User: What surface does this nanobody cover on its target, a DUF6894 domain-containing protein from Nitrobacteraceae?

Target: MPRYFFHVHNVEPSIDTQGEELPDDEAAWREATSYAGALFKDIDGRFRPGQEWSLEVMNETRKPIFFIHVGSRRKK

Starting nanobody: QLQLQESGPGLVKPSETLSLTCTVSGGSSHIHLFNWGWIRQPPGKGLEWIGHIDPNRKTNYNPSLENRVTISVDTSKNQFSLKLSSVTAADTAVYYCARFAFFAESYGVDSVAIRGQGTLVTVSS

In silico complex, binder last:
Amino acid sequence: MPRYFFHVHNVEPSIDTQGEELPDDEAAWREATSYAGALFKDIDGRFRPGQEWSLEVMNETRKPIFFIHVGSRRKK
Amino acid sequence: QLQLQESGPGLVKPSETLSLTCTVSGGSSHIHLFNWGWIRQPPGKGLEWIGHIDPNRKTNYNPSLENRVTISVDTSKNQFSLKLSSVTAADTAVYYCARFAFFAESYGVDSVAIRGQGTLVTVSS
């Protein structure tokens, strides 16, 4: 099965050095959305307006295939 | 929805090793992407953080227990485990496995995101 890597950038960085074997890119997308949801809930209250973070999914050749960006700002 | 279930003996003799397993099920469980670990509650006392293991297999243990504690992950079985060596009656407690929030390195118990139902382990002759 192809191996996928889930990297978190900014705020609380996490580099996925192990990866996870998943059947295909669609499975990797579902895992990415689940992981992003858990991360967002976990940083509740520590995520201030103007901050941003992202989740990047790379395939086994280390090519980026998906990107989820969470941004925020204060509106006047 | 993610579920955690503790399993292991409820009775352990003094000087032996307490051994528990947590099975992770439900939801989208990428066990290697989260912090997993254990807390306990001795009778009539508050919760005590035991330790956790991060996605890169780095362990963080409560300093008061660190020389007796091993936490490990088996990703192929969606399981993680606790071994606590050389137990005494003071180790009698309800033990909970847990997913720790991404920032679980401070205080431990306040960063529990999801925990199991708990299993009583009694250390007695």
């Amino acid at each position: 099965m192809p191996r996928y890597f889930f990297h978190v950038h900014n705020v609380e960085p996490s580099i996925d050095t192990q990866g996870e074997e998943l059947p295909d890119d669609e499975a990797a997308w579902r895992e990415a959305t689940s992981y992003a949801g858990a991360l967002f809930k976990d940083i509740d209250g520590r995520f201030r307006p103007g901050q941003e973070w992202s989740l990047e999914v790379m395939n086994e050749t280390r090519k980026p295939i998906f990107f989820i960006h969470v941004g925020s700002r204060r509106k006047k | 929805q993610l579920q955690l279930q503790e399993s292991g003996p409820g009775l352990v003799k003094p000087s032996e090793t307490l051994s528990l397993t947590c099975t992770v099920s439900g939801g989208s469980s990428h066990i290697h992407l989260f912090n997993w670990g254990w807390i306990r509650q001795p009778p009539g006392k508050g919760l005590e953080w035991i330790g956790h293991i991060d996605p890169n297999r780095k362990t963080n243990y409560n300093p008061s227990l660190e020389n007796r504690v091993t936490i490990s992950v088996d990703t192929s079985k969606n399981q993680f485990s606790l071994k606590l060596s050389s137990v005494t009656a003071a180790d009698t407690a309800v033990y909970y496995c847990a997913r720790f929030a991404f920032f679980a390195e401070s205080y431990g118990v306040d960063s529990v995101a999801i925990r199991g139902q708990g299993t009583l382990v009694t250390v007695s002759s």

Expert: The site spans one face of a helix and the neighboring strands and loops, although the starting nanobody has no reliable placement there. Every structure and binding outcome here is computed rather than measured. Numbering runs sequentially along each chain, not by an antibody scheme.

User: The first trial swaps two CDR1 residues, H30I and H32R. What happens?

Expert: Predicted binding is about the same, so neither swap is kept. Binder Ile30 rests against target Phe6, Glu20, Leu22 and Glu31, and the arginine forms salt bridges with target Asp16 and Glu20. These plausible contacts leave the lack of improvement unexplained.

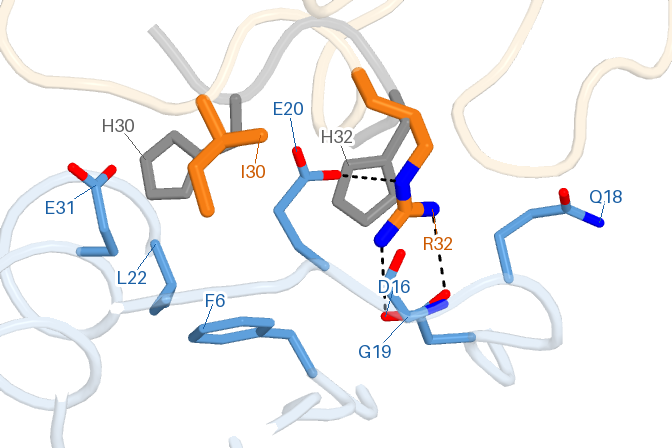
H30I and H32R, with old side chains gray, new ones orange, and target residues including Phe6, Asp16, Glu20 and Glu31 blue. Throughout, dashed lines are the polar contacts of just the one model drawn; the description keeps to bonds found in a majority of the models.

User: What about A101Y with F102L, in CDR3?

Expert: The calculation has no real preference, and the start stays. Neither design docks convincingly, so there are no contacts to compare.

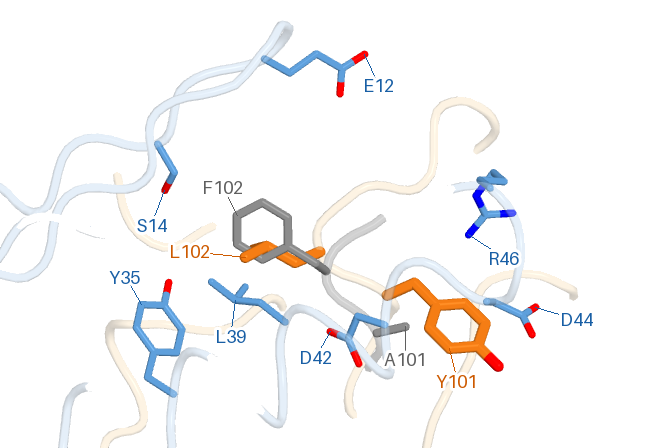
A101Y and F102L, with target Tyr35, Leu39 and Asp42.

User: And L33V in CDR1 with A101K in CDR3?

Expert: They are roughly level with the start by the score, and are dropped. The valine lies against target Tyr35, while the lysine touches target Asp42 and pairs with Asp44. Complementary charges bring no evident gain in this combination.

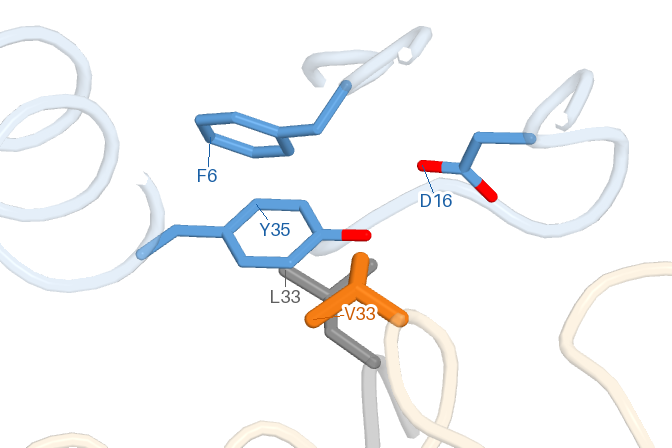
L33V, with target Phe6, Asp16 and Tyr35.

User: What does N60Y do in CDR2?

Expert: It leaves predicted binding essentially unchanged and is not kept. The tyrosine finds no lasting partner on the target, which suggests it lies outside the interface.

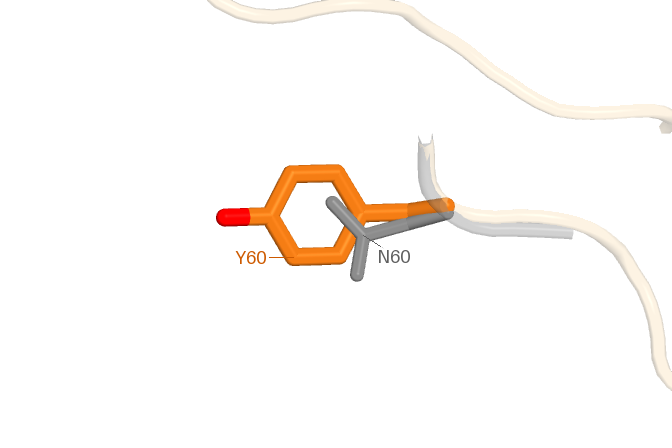
N60Y, with no target residue near enough to draw.

User: How does R99Y in CDR3 fare?

Expert: It is predicted to bind worse than the start. Losing a positive charge may matter against this acidic target, but neither design is placed reliably enough to tell.

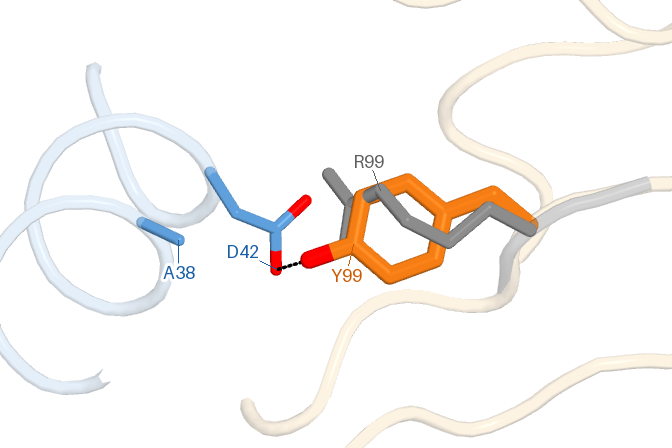
R99Y near target Ala38 and Asp42, with the old binder overlaid on the new pose.

User: What about H32K in CDR1 with F103L in CDR3?

Expert: This pair is predicted to bind better and becomes the best design so far. The nanobody now has a defined position. Its Lys32 lies against target Glu20 and hydrogen-bonds to the Gly19 backbone, while its Leu103 nestles against target Asn10, Ile43 and Phe47. Either the added charge or the reshaped hydrophobic contact could be responsible.

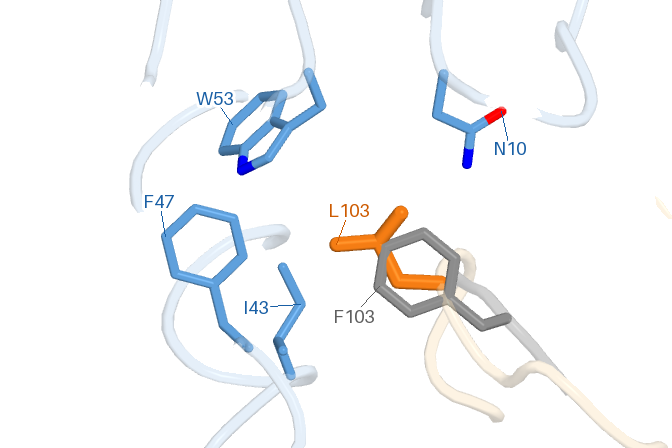
F103L near target Asn10, Ile43, Phe47 and Trp53, with the old binder overlaid on the new pose.

User: On that design, what does A101P do?

Expert: The calculation strongly disfavors it. Binder Ala101 touches target Asp42, but with proline the docking becomes uncertain. Proline restricts the backbone and removes its amide hydrogen, which may distort CDR3.

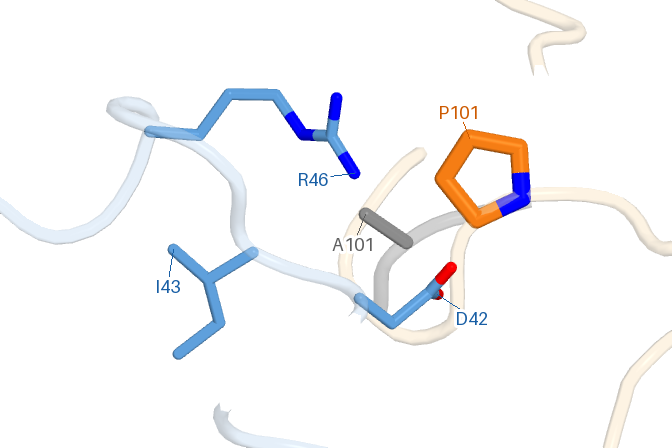
A101P, with target Asp42, Ile43 and Arg46.

User: And F34I in CDR1 with F102R in CDR3?

Expert: That variant is far inferior by the score and has no dependable placement. Binder Phe34 covers target Ala38 and Leu39, and binder Phe102 meets target Val8, Asn10, Leu39, Ile43 and Trp53. Putting a charge on that mostly hydrophobic patch is probably costly, though the loss of either ring could contribute.

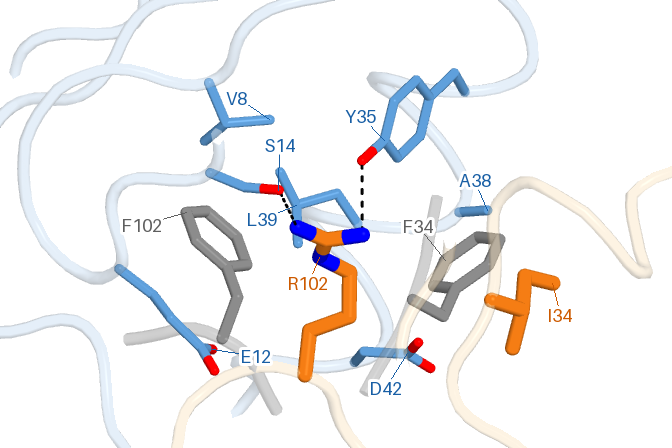
F34I and F102R, with target Val8, Tyr35, Ala38 and Leu39.

User: What comes of H30L in CDR1 with A101S in CDR3?

Expert: The calculation favors them, and both carry forward. Binder His30 hydrogen-bonds to target Glu20 and Glu31, whereas leucine lies against both and reaches Tyr35. Binder position 101 shifts its contact from target Asp42 to Arg46. Elsewhere, binder Lys32 gains a salt bridge to target Glu20 and binder Ser29 a hydrogen bond to target Glu31, though binder Leu103 leaves target Phe47. This trial cannot divide the credit between the swaps.

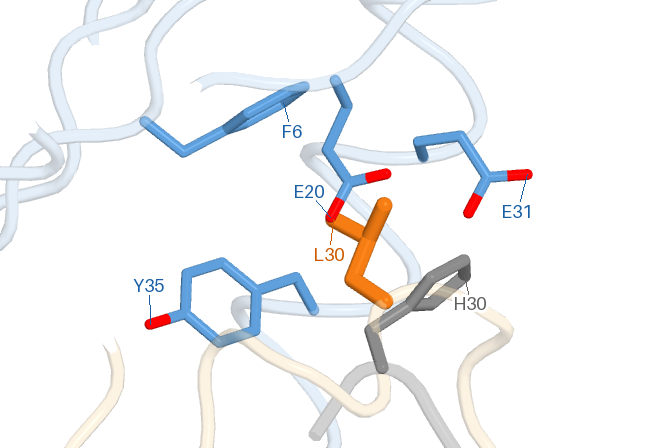
H30L, with target Phe6, Glu20, Glu31 and Tyr35.

User: What happens with K32E?

Expert: It is predicted to bind far worse. The lysine's salt bridge to target Glu20 and hydrogen bond to Gly19 disappear, and the new carboxylate sits close to Glu20, where repulsion is likely. In CDR2, binder Asn56 also loses hold of target Thr17.

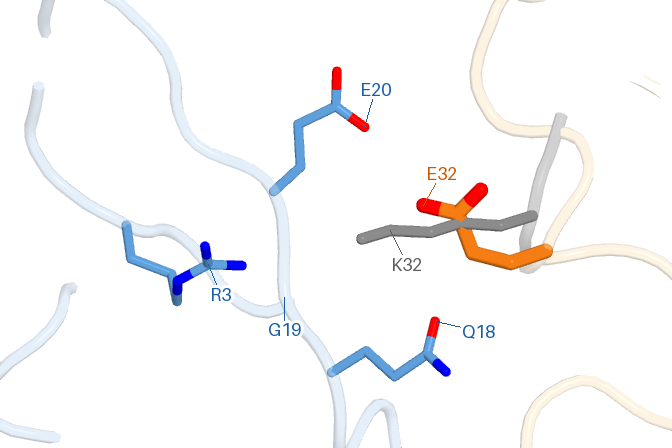
K32E, with target Arg3, Gln18, Gly19 and Glu20.

User: And K32R?

Expert: This swap is far superior by the score, giving a new best design so far. Arginine keeps the bonds to target Gly19 and Glu20, adds a salt bridge to Asp16, and avoids lysine's closeness to the target's positive Arg3. Its broad charged tip probably spans the two acids better. Binder Ser28 and Ser29 also gain hydrogen bonds to target Ser34. Context seems to matter, since the same arginine brings no gain alongside H30I in the first trial.

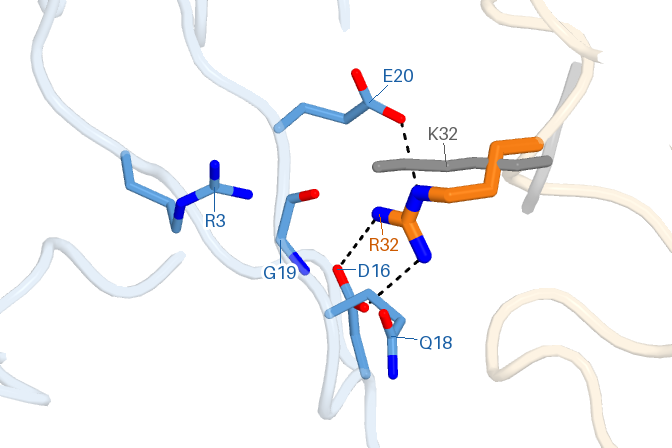
K32R, with target Arg3, Asp16, Gly19 and Glu20.

User: How does L30V compare with that design?

Expert: It is heavily disfavored by the calculation. Valine still touches target Glu20 and Glu31 but lacks leucine's backbone hydrogen bond to Glu31, and binder Leu103 loses target Asn10. A shorter side chain that branches nearer the backbone may seat CDR1 less well.

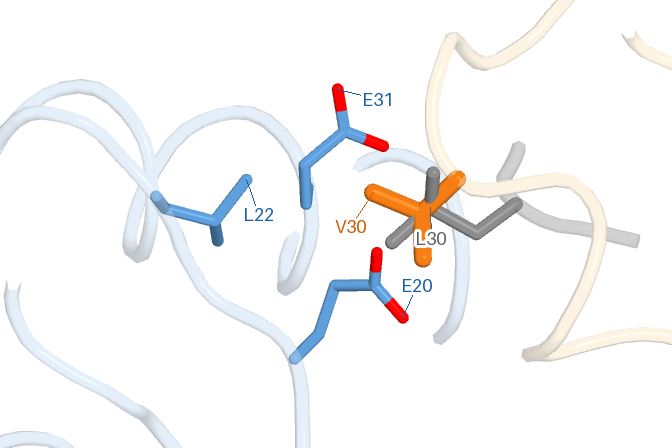
L30V, with target Glu20, Leu22 and Glu31.

User: What if S29R accompanies L30V?

Expert: The pair is predicted to bind far worse than the best design so far, and its docking is unresolved. Arginine removes the small hydroxyl side chain at a position that hydrogen-bonds to target Ser34. Because L30V is already damaging alone, the share due to S29R is unknown.

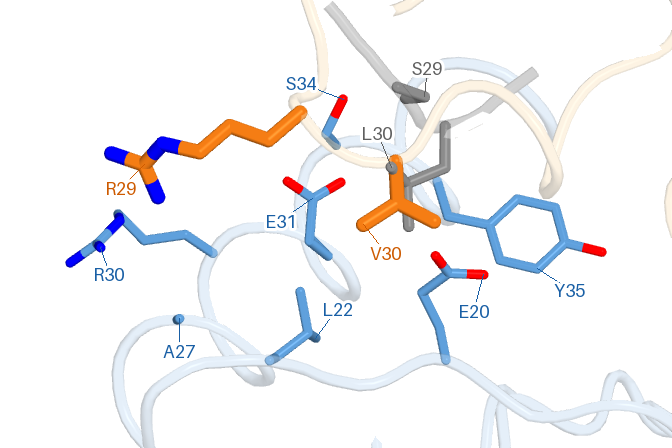
S29R and L30V, with target Glu20, Glu31, Ser34 and Tyr35.

User: What about returning to alanine with S101A?

Expert: By the score it is much inferior, which supports serine in its own right. Both residues touch target Asp42, so local contacts do not explain the gap. Binder Ser28 and Ser29 lose their hydrogen bonds to target Ser34, hinting at an effect on how the whole nanobody sits.

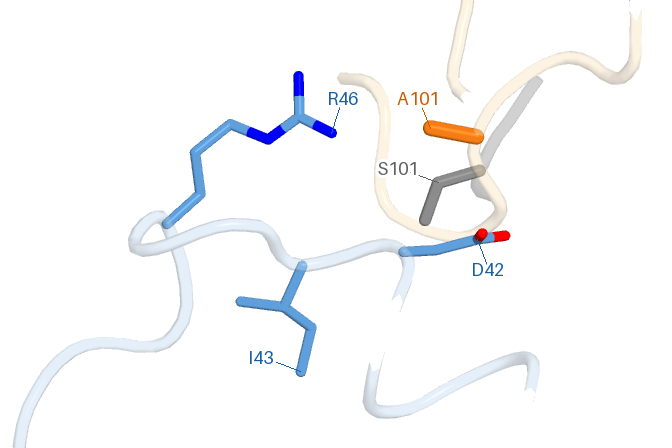
S101A, with target Asp42, Ile43 and Arg46.

User: And L103S with A113N, both in CDR3?

Expert: The calculation strongly disfavors them and finds no trustworthy placement. Binder Leu103 fits against target Asn10, Leu39, Ile43 and Trp53, and binder Ala113 against target Asp42. Serine may leave the hydrophobic patch uncovered, or asparagine may crowd the helix.

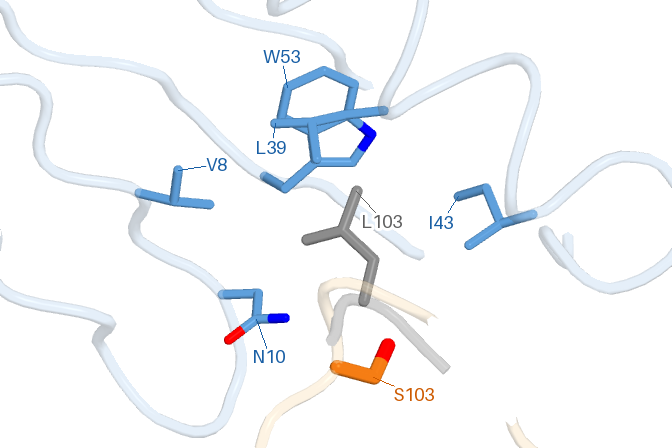
L103S near target Asn10, Leu39, Ile43 and Trp53, with the variant overlaid on the earlier design's pose.

User: What does N56D do in CDR2?

Expert: It is predicted to bind much worse, with no settled position on the target. The asparagine hydrogen-bonds to target Thr17 and the backbones of Ile15 and Thr17. Aspartate has a similar shape, but its side chain cannot donate hydrogen bonds and brings negative charge to an acidic loop. Either could explain the drop.

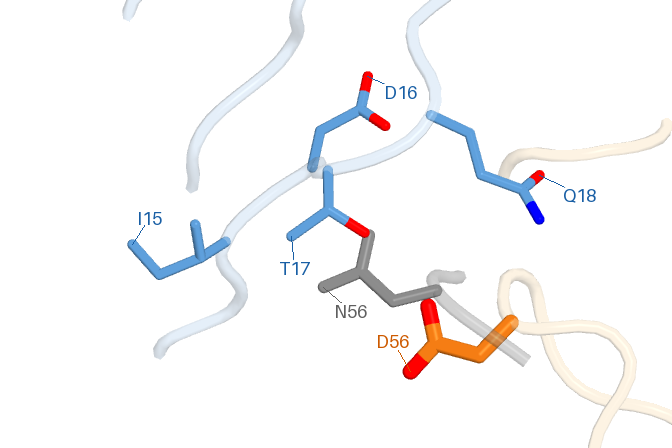
N56D, with target Ile15, Asp16, Thr17 and Gln18.

User: How about L33H in CDR1 with A113H in CDR3?

Expert: Together they are far inferior by the score, and the binding geometry is unclear. Binder Leu33 sits against target Phe6, Glu31 and Tyr35, and binder Ala113 against target Asp42. A polar ring might fit poorly at either spot.

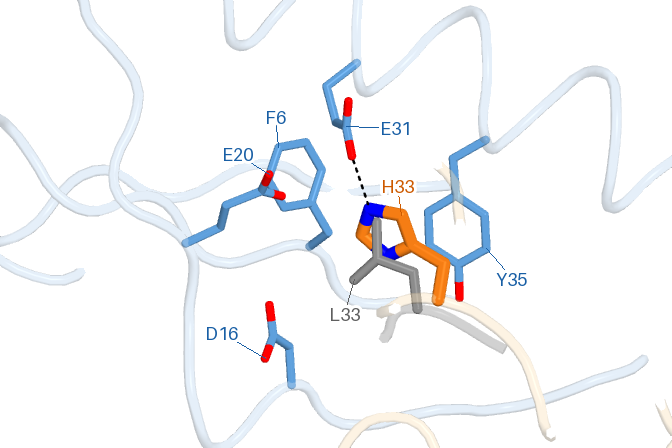
L33H from the paired swap, with target Phe6, Glu31 and Tyr35.

User: And L33H alone?

Expert: It too is predicted to bind far worse. Histidine keeps leucine's partners and adds a hydrogen bond to target Glu31, but the nanobody shifts. Its Ser29 loses target Ser34, and its Leu30 moves off target Glu20 toward Ser34 and Tyr35. Leucine probably suits these aromatic surroundings better, despite histidine's added bond.

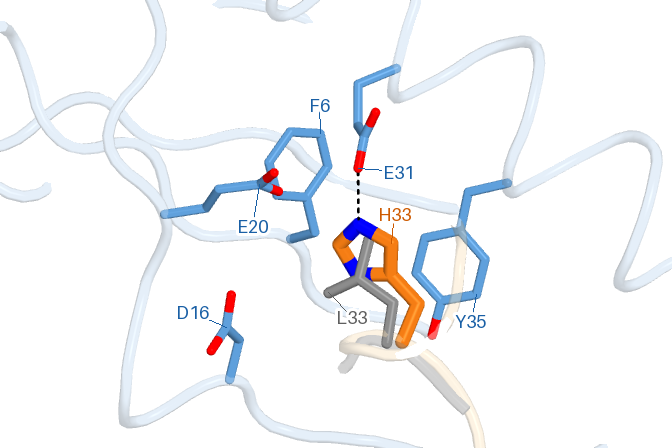
L33H alone, with target Phe6, Glu20, Glu31 and Tyr35.

User: Which design is best overall?

Expert: The one carrying H30L, H32R, A101S and F103L. It is predicted to bind far better than the start, with a confidently modelled interface.

Its sequence: QLQLQESGPGLVKPSETLSLTCTVSGGSSLIRLFNWGWIRQPPGKGLEWIGHIDPNRKTNYNPSLENRVTISVDTSKNQFSLKLSSVTAADTAVYYCARFSFLAESYGVDSVAIRGQGTLVTVSS

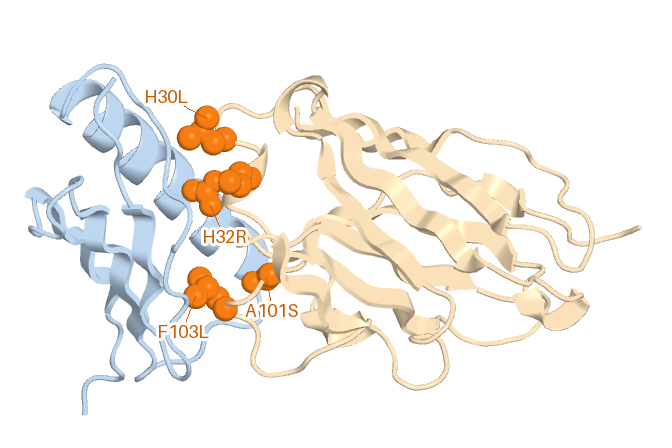
The final complex, with the target pale blue, the binder pale orange and side chains that differ from the start as orange spheres.

User: What does this target want from a binder?

Expert: In CDR1, the predictions favor Arg32 bridging target Asp16 and Glu20, Leu30 against target Glu20 and Glu31, and Leu33 against target Phe6 and Tyr35. Binder Ser28 and Ser29 hydrogen-bond to the helix, and binder Phe34 rests on it. In CDR2, they favor neutral Asn56 bonding to the target's loop backbone.

In CDR3, they favor hydrophobic Phe102 and Leu103 over target Val8, Leu39, Ile43 and Trp53, though neither position is changed alone. Around target Asp42, the binder offers a salt bridge from Arg99 and small side chains at Ser101 and Ala113.

The swaps to avoid, by these predictions, are acids at binder positions 32 and 56, valine at 30, histidine at 33, tyrosine at 99, and proline or alanine at 101.